# Tuning a nanobody against a TraR/DksA family regulator

The starting design is a nanobody that sits on a mostly helical surface of a bacterial TraR/DksA family transcriptional regulator. The structures here, and every effect on binding, are computed by a prediction model rather than measured.

Target sequence: MNKEERALLKQKIIDTIQQTREEIRHLEDATQPIAPENAIGRVSRMDAINNKSVSEATLRSAKKKLSNLEAALTKVDLPEFGICVRCKQAIPPARLMFMPQSNRCVRCAER

Starting nanobody: QVQLQESGGGLVQPGGSLRLSCAASGFLPKDALESWVRQAPGEGREWVSSIDVKSGTLYYADSVKGRFTIARDNVKNTLYLLMDSLKSDDTAVYYCAREVQIGFIYSESWGQGTQVTVSS

Predicted complex (target, then binder):
Amino acid sequence: MNKEERALLKQKIIDTIQQTREEIRHLEDATQPIAPENAIGRVSRMDAINNKSVSEATLRSAKKKLSNLEAALTKVDLPEFGICVRCKQAIPPARLMFMPQSNRCVRCAER
Amino acid sequence: QVQLQESGGGLVQPGGSLRLSCAASGFLPKDALESWVRQAPGEGREWVSSIDVKSGTLYYADSVKGRFTIARDNVKNTLYLLMDSLKSDDTAVYYCAREVQIGFIYSESWGQGTQVTVSS
Repeated sequence: MNKEERALLKQKIIDTIQQTREEIRHLEDATQPIAPENAIGRVSRMDAINNKSVSEATLRSAKKKLSNLEAALTKVDLPEFGICVRCKQAIPPARLMFMPQSNRCVRCAER
Repeated sequence: QVQLQESGGGLVQPGGSLRLSCAASGFLPKDALESWVRQAPGEGREWVSSIDVKSGTLYYADSVKGRFTIARDNVKNTLYLLMDSLKSDDTAVYYCAREVQIGFIYSESWGQGTQVTVSS
């Protein structure tokens, strides 16, 4: 990866961190406990519980993405950056730009 | 459910050309990366080329730059790999893959592969 490609990727990681942090803030607001006086009458307790469970699963995924992005940012200037943690082969530049949070190649992505 | 079907492989002499196709069907959001990946006998999978479907940005491995061209027909949802100046090192099973990342949801799909053999 040349110097110009690394700079573009680093900026992509920074921008994606900012976006992900904002999305996490919104998800945390959506997963606040349902206030009884606001939920009574229109939304059943089971509907409110189901919506919260979906938002909480999304929040966990977003926090995982953020953690991976922050790790990528700490490593982006290192010579070994962009190496799949599972098989130790290079991660394609296309995949790094498409998903800068990824630390695995497409072959290892499900593992 | 996304299904990918490769075609166009075959036997060709060194210096020859082939065109691979990957027809995609199912739910196909544009937030996707489509790729060609090959696997030679006894070796791991090697990334060849990708297109970012939304932006149209093209990527090539150094080993194929100038010889291979990736293209996509957005109406037919078909990915192509035009291979010129083929060498024996290009002998492999060629797979297409499609990765989707929408927000925090990731999915991937693979075709079954098509054999390319470059032999004199």

Numbering runs sequentially along each chain, with no antibody scheme. The binder's Leu33, in CDR1, rests against target Ala94, Arg95 and Phe98. Nearby, framework Trp47 covers target Pro92 and Pro93, and CDR2's Tyr59 meets target Ala94.

In CDR3, Glu99 forms a salt bridge with target Arg95, Gln101 and Tyr106 touch target Met99, Phe104 lies against the target's helices around Ala62, and Glu108 sits beside target Glu110. Framework Trp110 contacts target Val106. Each variant is built on, and compared with, the best design so far: the incumbent.

## 1. p.Leu33Phe/p.Phe104Tyr

Binder Leu33 touches target Ala94, Arg95 and Phe98, while binder Phe104 touches target Glu23, Thr58, Ser61, Ala62 and Lys65. With both enlarged, the complex is predicted to be much looser than with the incumbent. The model cannot place this variant reliably. Crowding is plausible, but either substitution could be responsible.

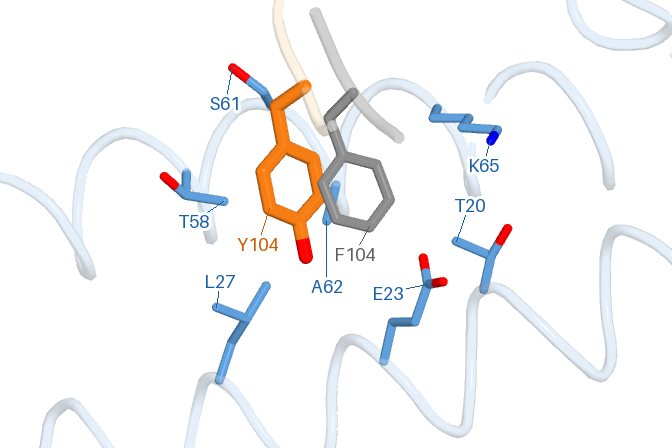
p.Phe104Tyr overlaid on the earlier pose, with the old side chain gray, the new one orange, and target residues including Glu23, Ala62 and Lys65 blue. Dashes in these pictures mark polar contacts in a single prediction; the text goes by what most predictions agree on, which may be fewer bonds.

## 2. p.Ser50Asn

Ser50, in CDR2, only grazes target Ala94. Honestly, the p.Ser50Asn mutant looks like a big step backward in the prediction. No dependable binding geometry emerges, and so slight an original contact explains little, though there may be no room for the larger amide.

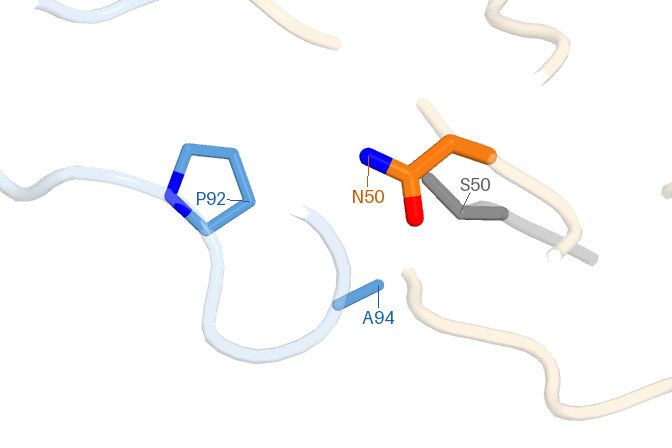
p.Ser50Asn beside target Pro92 and Ala94.

## 3. p.Ala32Val/p.Glu108Tyr

CDR1's Ala32 brushes target Phe98, and CDR3's Glu108 lies against the like-charged target Glu110. Checked in silico, the pair looks like a major downgrade. Its placement on the target is uncertain. Both substitutions add bulk, and their effects cannot be separated here.

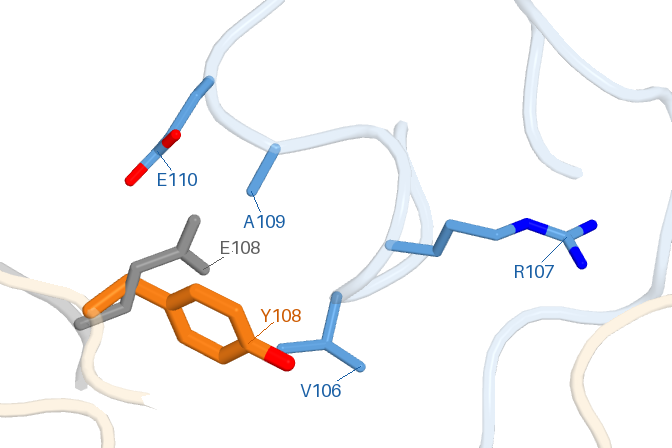
p.Glu108Tyr overlaid on the earlier pose, near target Val106, Arg107 and Glu110.

## 4. p.Leu33Ser

Binder Leu33, which sits against target Ala94, Arg95 and Phe98, becomes small and polar. The computed verdict on p.Leu33Ser against this target: strongly unfavorable. The model finds no convincing pose. Leucine probably buries nonpolar surface on this helix that serine is too short to cover.

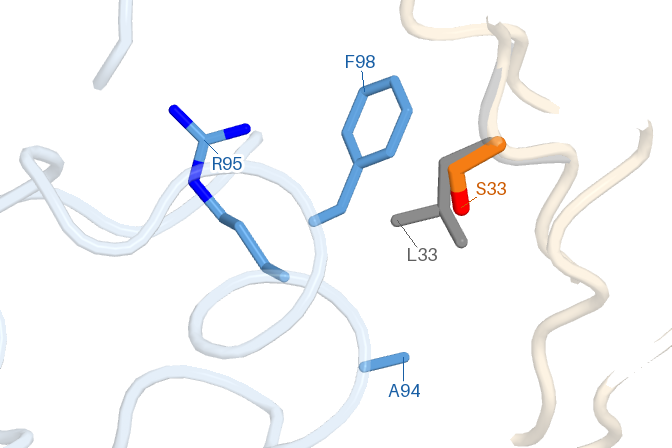
p.Leu33Ser overlaid on the earlier pose, with target Ala94, Arg95 and Phe98.

## 5. p.Phe104Met

The ring of binder Phe104 lies among target Glu23, Thr58, Ser61, Ala62 and Lys65. p.Phe104Met yields a binder expected to grip the target less firmly than the incumbent. Its contacts cannot be assigned reliably, but a flexible chain may fill this site less well than a flat, rigid ring, even though both are hydrophobic.

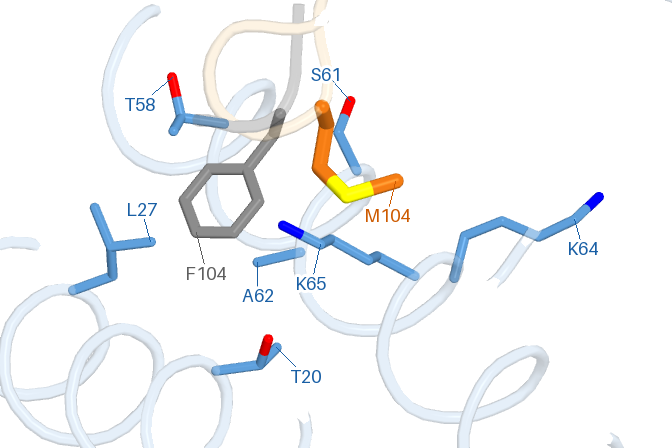
p.Phe104Met overlaid on the earlier pose, among target Leu27, Thr58, Ala62 and Lys65.

## 6. p.Ala32Asp

Binder Ala32, at the edge of target Phe98, takes on a negative charge. Here p.Ala32Asp sharply lowers predicted binding, leaving no trustworthy pose. A carboxylate is costly to shield from water beside a nonpolar ring, and its extra size could also matter.

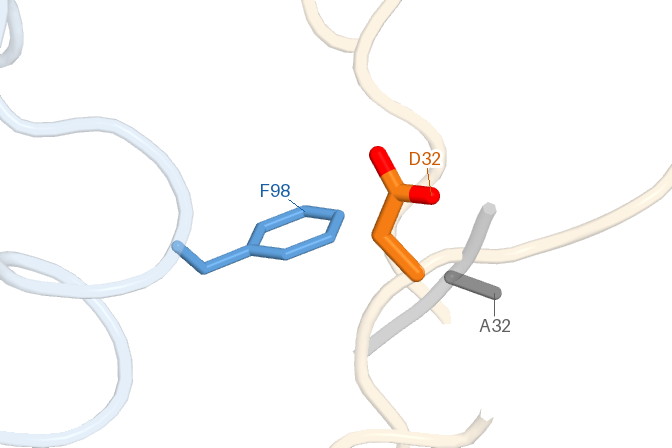
p.Ala32Asp overlaid on the earlier pose, next to target Phe98.

## 7. p.Glu108Thr

Binder Glu108, whose charge sits close to that of target Glu110, becomes shorter and neutral. The modelled complex is likely tighter than with the incumbent, and p.Glu108Thr is carried forward.

Thr108 leans on target Val106, and binder Tyr106 gains a hydrogen bond to target Gln101. Relief of charge repulsion is a likely contributor. Tyrosine also removed the charge in variant 3, where its bulk or the accompanying p.Ala32Val may have outweighed any benefit.

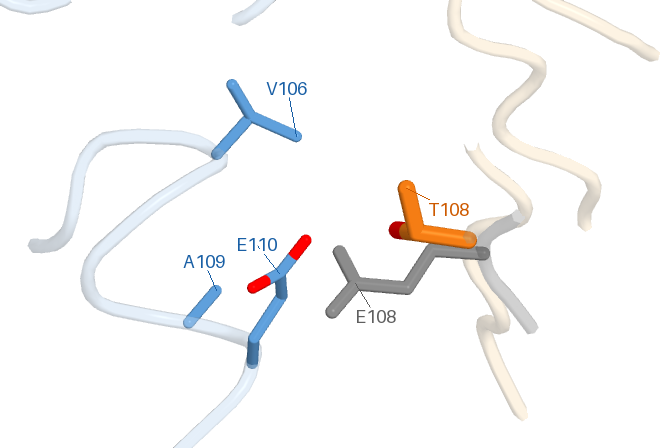
p.Glu108Thr with target Val106, Ala109 and Glu110.

## 8. p.Phe104Leu/p.Tyr106Ile

Two CDR3 aromatics become aliphatic. Phe104 occupies the site around target Ala62, while Tyr106 touches target Phe98 and Met99 and hydrogen-bonds to target Gln101. Honestly, this mutant looks like a step backward in the model.

Leu104 retains only target Lys65, and Ile106 only target Met99. The thinner packing probably accounts for the loss, though neither substitution can be singled out.

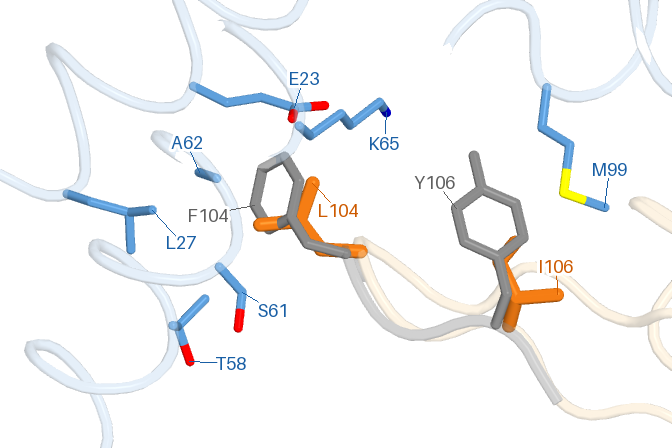
p.Phe104Leu/p.Tyr106Ile with target residues including Ala62, Lys65 and Met99.

## 9. p.Asp31Thr/p.Tyr59His

CDR1's Asp31 makes glancing contact with target Phe98, and CDR2's Tyr59 covers target Pro93 and Ala94. Checked in silico, the combination looks like a severe downgrade. It has no well-defined pose, so the contacts cannot say whether the lost charge or the smaller, more polar ring is at fault.

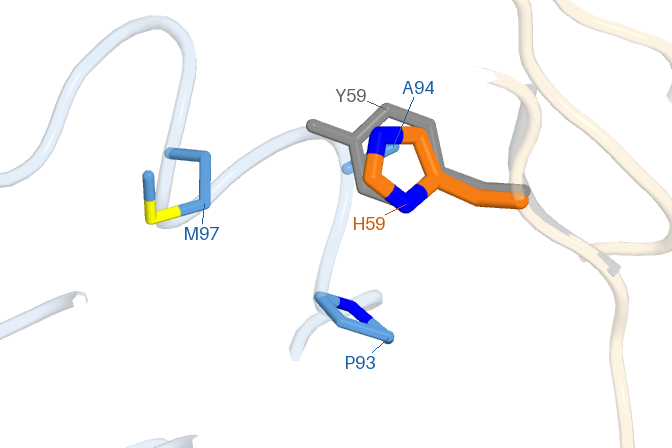
p.Tyr59His overlaid on the earlier pose, by target Pro93, Ala94 and Met97.

## 10. p.Glu99Gln/p.Tyr106Val

Binder Glu99 pairs with target Arg95 and touches target Val106, while binder Tyr106 meets target Phe98, Met99 and Gln101. The prediction for this pair against the target: very unfavorable. The model settles on no reliable arrangement. Neutral glutamine cannot keep the salt bridge, which makes it a natural suspect, but the valine may contribute too.

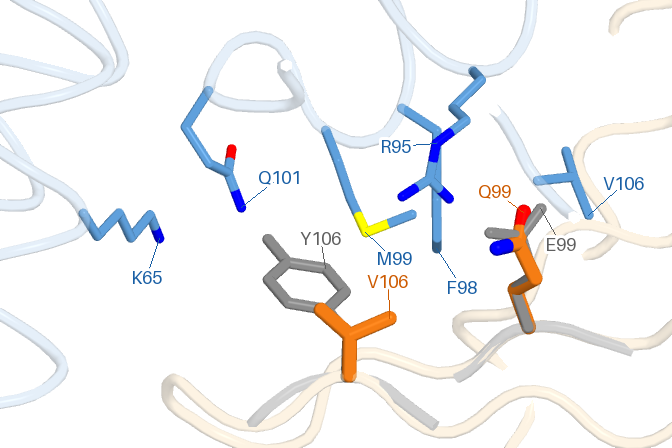
p.Glu99Gln/p.Tyr106Val with target residues including Arg95, Phe98 and Met99.

## 11. p.Tyr59Ile

Binder Tyr59 gives up the ring that lies over target Pro93 and Ala94. p.Tyr59Ile yields a binder predicted to hold the target less firmly than the incumbent.

Ile59 keeps target Ala94 and reaches Met97 but loses Pro93, while binder Trp47 picks up target Ala94. Aromatic rings stack well on proline, and the new contacts apparently do not make up for that loss.

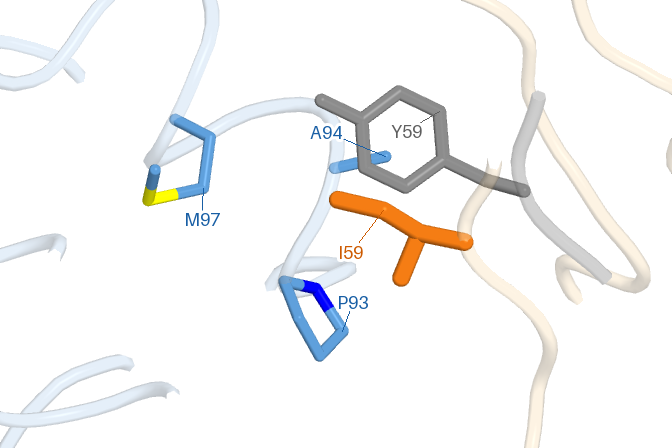
p.Tyr59Ile beside target Pro93, Ala94 and Met97.

## 12. p.Gly103Arg

Gly103, in CDR3, has no consistent contact with the target. Here p.Gly103Arg raises predicted binding, and the variant becomes the incumbent.

Arg103 lies against target Thr58, with no salt bridge evident. The gain may come from the added packing, or from a loop made less floppy by losing a glycine.

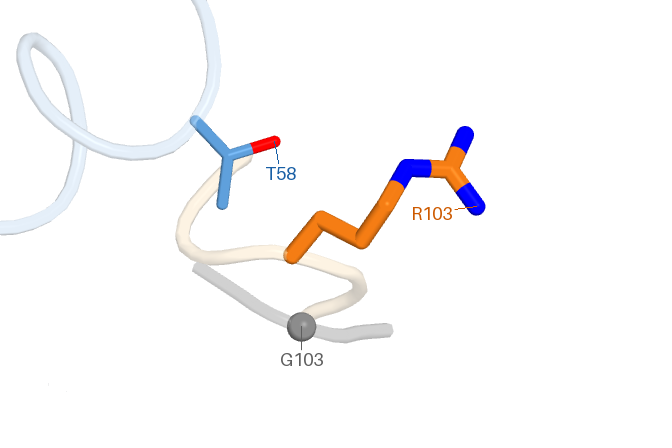
p.Gly103Arg next to target Thr58.

## 13. p.Gln101Glu

In the incumbent, the binder's Gln101 rests against target Lys65. With glutamate there, the complex is predicted to be tighter, so this substitution is kept as well.

Glu101 forms a salt bridge with that lysine, and binder Glu99 gains contact with target Met99. Because glutamate has nearly the shape of glutamine, the complementary charge is the most likely explanation.

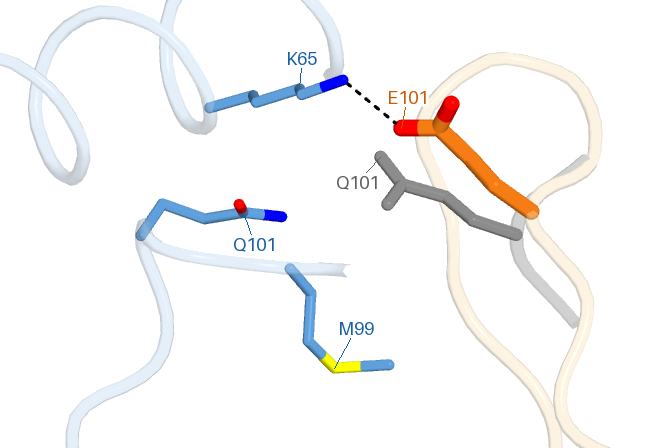
p.Gln101Glu with the target's Lys65, Met99 and Gln101.

## 14. p.Phe104His

Binder Phe104 now touches target Glu23, Leu27, Thr58, Ser61 and Ala62. Honestly, the p.Phe104His mutant looks like a step backward for predicted binding.

His104 keeps target Glu23, Ser61 and Ala62 and adds Lys65, but loses Leu27 and Thr58. Binder Ile105 gains target Ser61. Aromatic character alone seems insufficient, and the site probably prefers the larger, less polar phenyl ring.

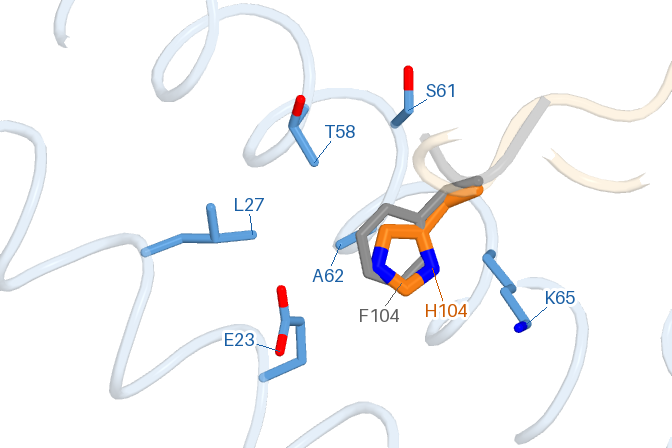
p.Phe104His among target Glu23, Leu27, Thr58, Ser61, Ala62 and Lys65.

## 15. p.Tyr106Met

Binder Tyr106 contacts target Phe98, Met99 and Gln101, hydrogen-bonding to the last. Checked in silico, p.Tyr106Met looks like a wash, and the incumbent stays.

Met106 holds on to target Phe98 and Met99 without the hydrogen bond. Meanwhile binder Glu101 adds packing against target Lys65, and binder Ile105 against target Ser61. Either the tyrosine's bond is worth little or these adjustments offset its loss.

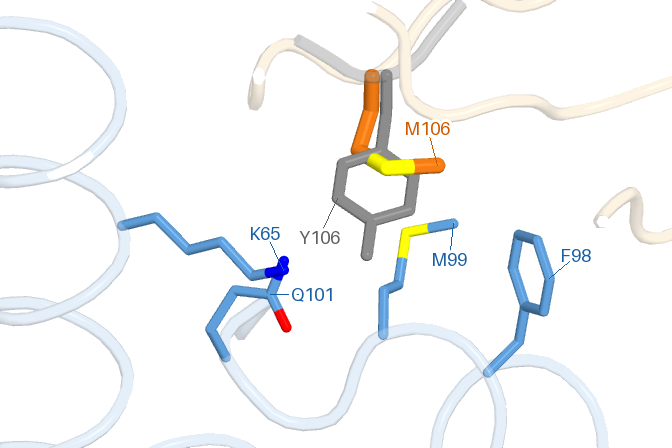
p.Tyr106Met with target Lys65, Phe98, Met99 and Gln101.

## 16. p.Asp52Asn/p.Tyr106Pro

CDR2's Asp52 just skims target Phe98, and binder Tyr106 still meets target Phe98, Met99 and Gln101. Here the pair raises computed binding, and both substitutions enter the incumbent.

Asn52 remains a marginal contact, and Pro106 touches only target Met99. Binder Glu101 gains packing against target Lys65 and a hydrogen bond to target Gln101, while binder Glu99 loses target Met99. Proline may stiffen CDR3 in a useful shape, or a neutral residue 52 may better suit target Phe98. Neither substitution is tested alone.

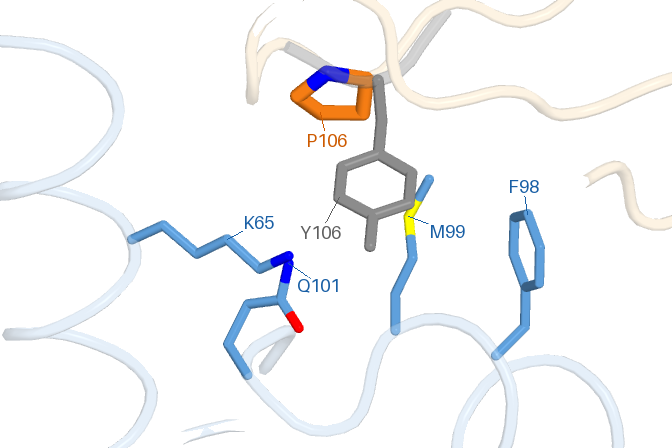
p.Tyr106Pro with target Lys65, Phe98, Met99 and Gln101.

## 17. p.Tyr59Leu

Leucine replaces binder Tyr59 over target Pro93 and Ala94. The computed call on p.Tyr59Leu against the target: unfavorable.

Leu59 reaches only target Ala94, and binder Leu33 loses its contact with target Arg95. As with isoleucine, target Pro93 is left behind, supporting the idea that this position benefits from tyrosine's broad face.

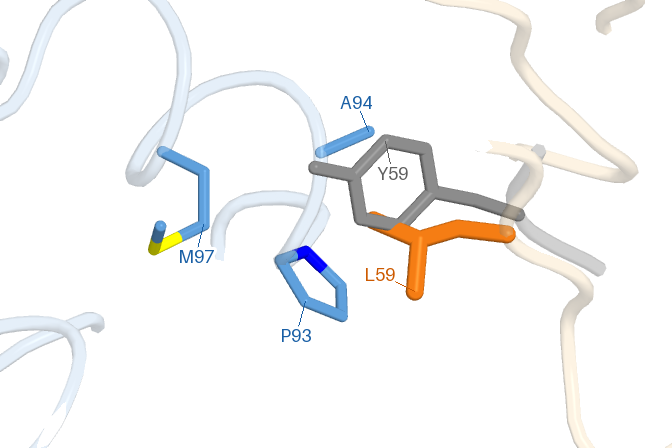
p.Tyr59Leu beside target Pro93, Ala94 and Met97.

## 18. p.Ala32Leu/p.Leu33Phe

Two CDR1 neighbors grow: Ala32, on the fringe of target Phe98, and Leu33, against target Ala94, Arg95 and Phe98. This yields a binder expected to grip far less firmly than the incumbent.

No credible pose is found. Overfilling would fit the earlier losses at these positions, although p.Leu33Phe only ever appears alongside another substitution.

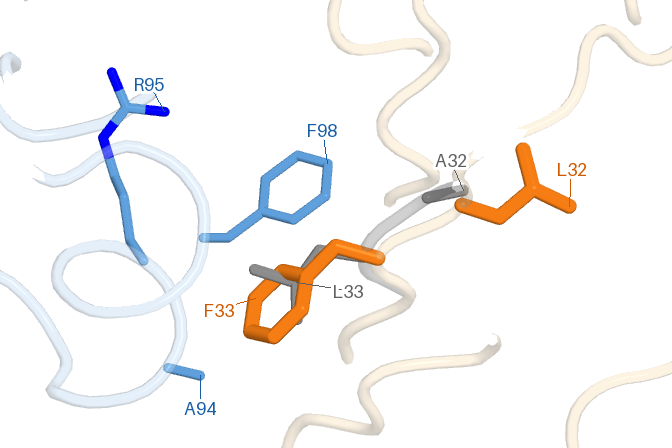
p.Ala32Leu/p.Leu33Phe overlaid on the earlier pose, with target Ala94, Arg95 and Phe98.

## The resulting design

The best design overall is variant 16, which carries p.Asp52Asn/p.Gln101Glu/p.Gly103Arg/p.Tyr106Pro/p.Glu108Thr. It is predicted to bind far better than the start, and its interface is modelled with confidence.

Final sequence: QVQLQESGGGLVQPGGSLRLSCAASGFLPKDALESWVRQAPGEGREWVSSINVKSGTLYYADSVKGRFTIARDNVKNTLYLLMDSLKSDDTAVYYCAREVEIRFIPSTSWGQGTQVTVSS

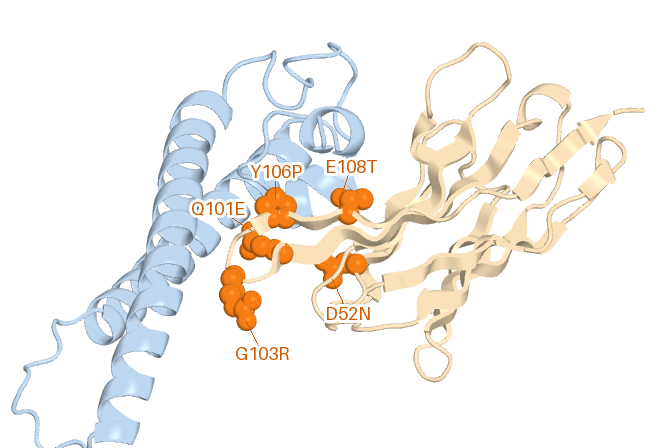
The whole final complex, with the target pale blue, the binder pale orange, and side chains that differ from the start as orange spheres.

## What this target wants from a binder

The predictions favor well-fitted nonpolar contact at two sites. Along target Pro92 to Phe98, that means binder Leu33, Trp47 and Tyr59, with tyrosine preferred over isoleucine or leucine at 59. Between target Leu27 and Ala62, it means Phe104, which outperforms methionine and histidine. In the final model, framework Arg45 also touches target Arg107, and framework Trp110 meets target Val106 and hydrogen-bonds to target Glu110, though no variant tests the framework contacts.

Charges are best matched to the target's own: glutamates at binder 99 and 101 facing target Arg95 and Lys65, and a small neutral threonine at binder 108 in place of an acid near target Glu110. The evidence is cleanest at 101 and 108, where single substitutions isolate the effect. Elsewhere in CDR3, arginine is favored over glycine at 103, and 106 need not be aromatic, accepting methionine or, alongside Asn52, proline.

The predictions argue against serine at binder 33, aspartate at 32 and asparagine at 50, and more tentatively against extra bulk at 32 and 33. Binder Ala32 and Ser50 hardly contact the target, yet every variant that enlarges either fares much worse, so the models favor keeping them small.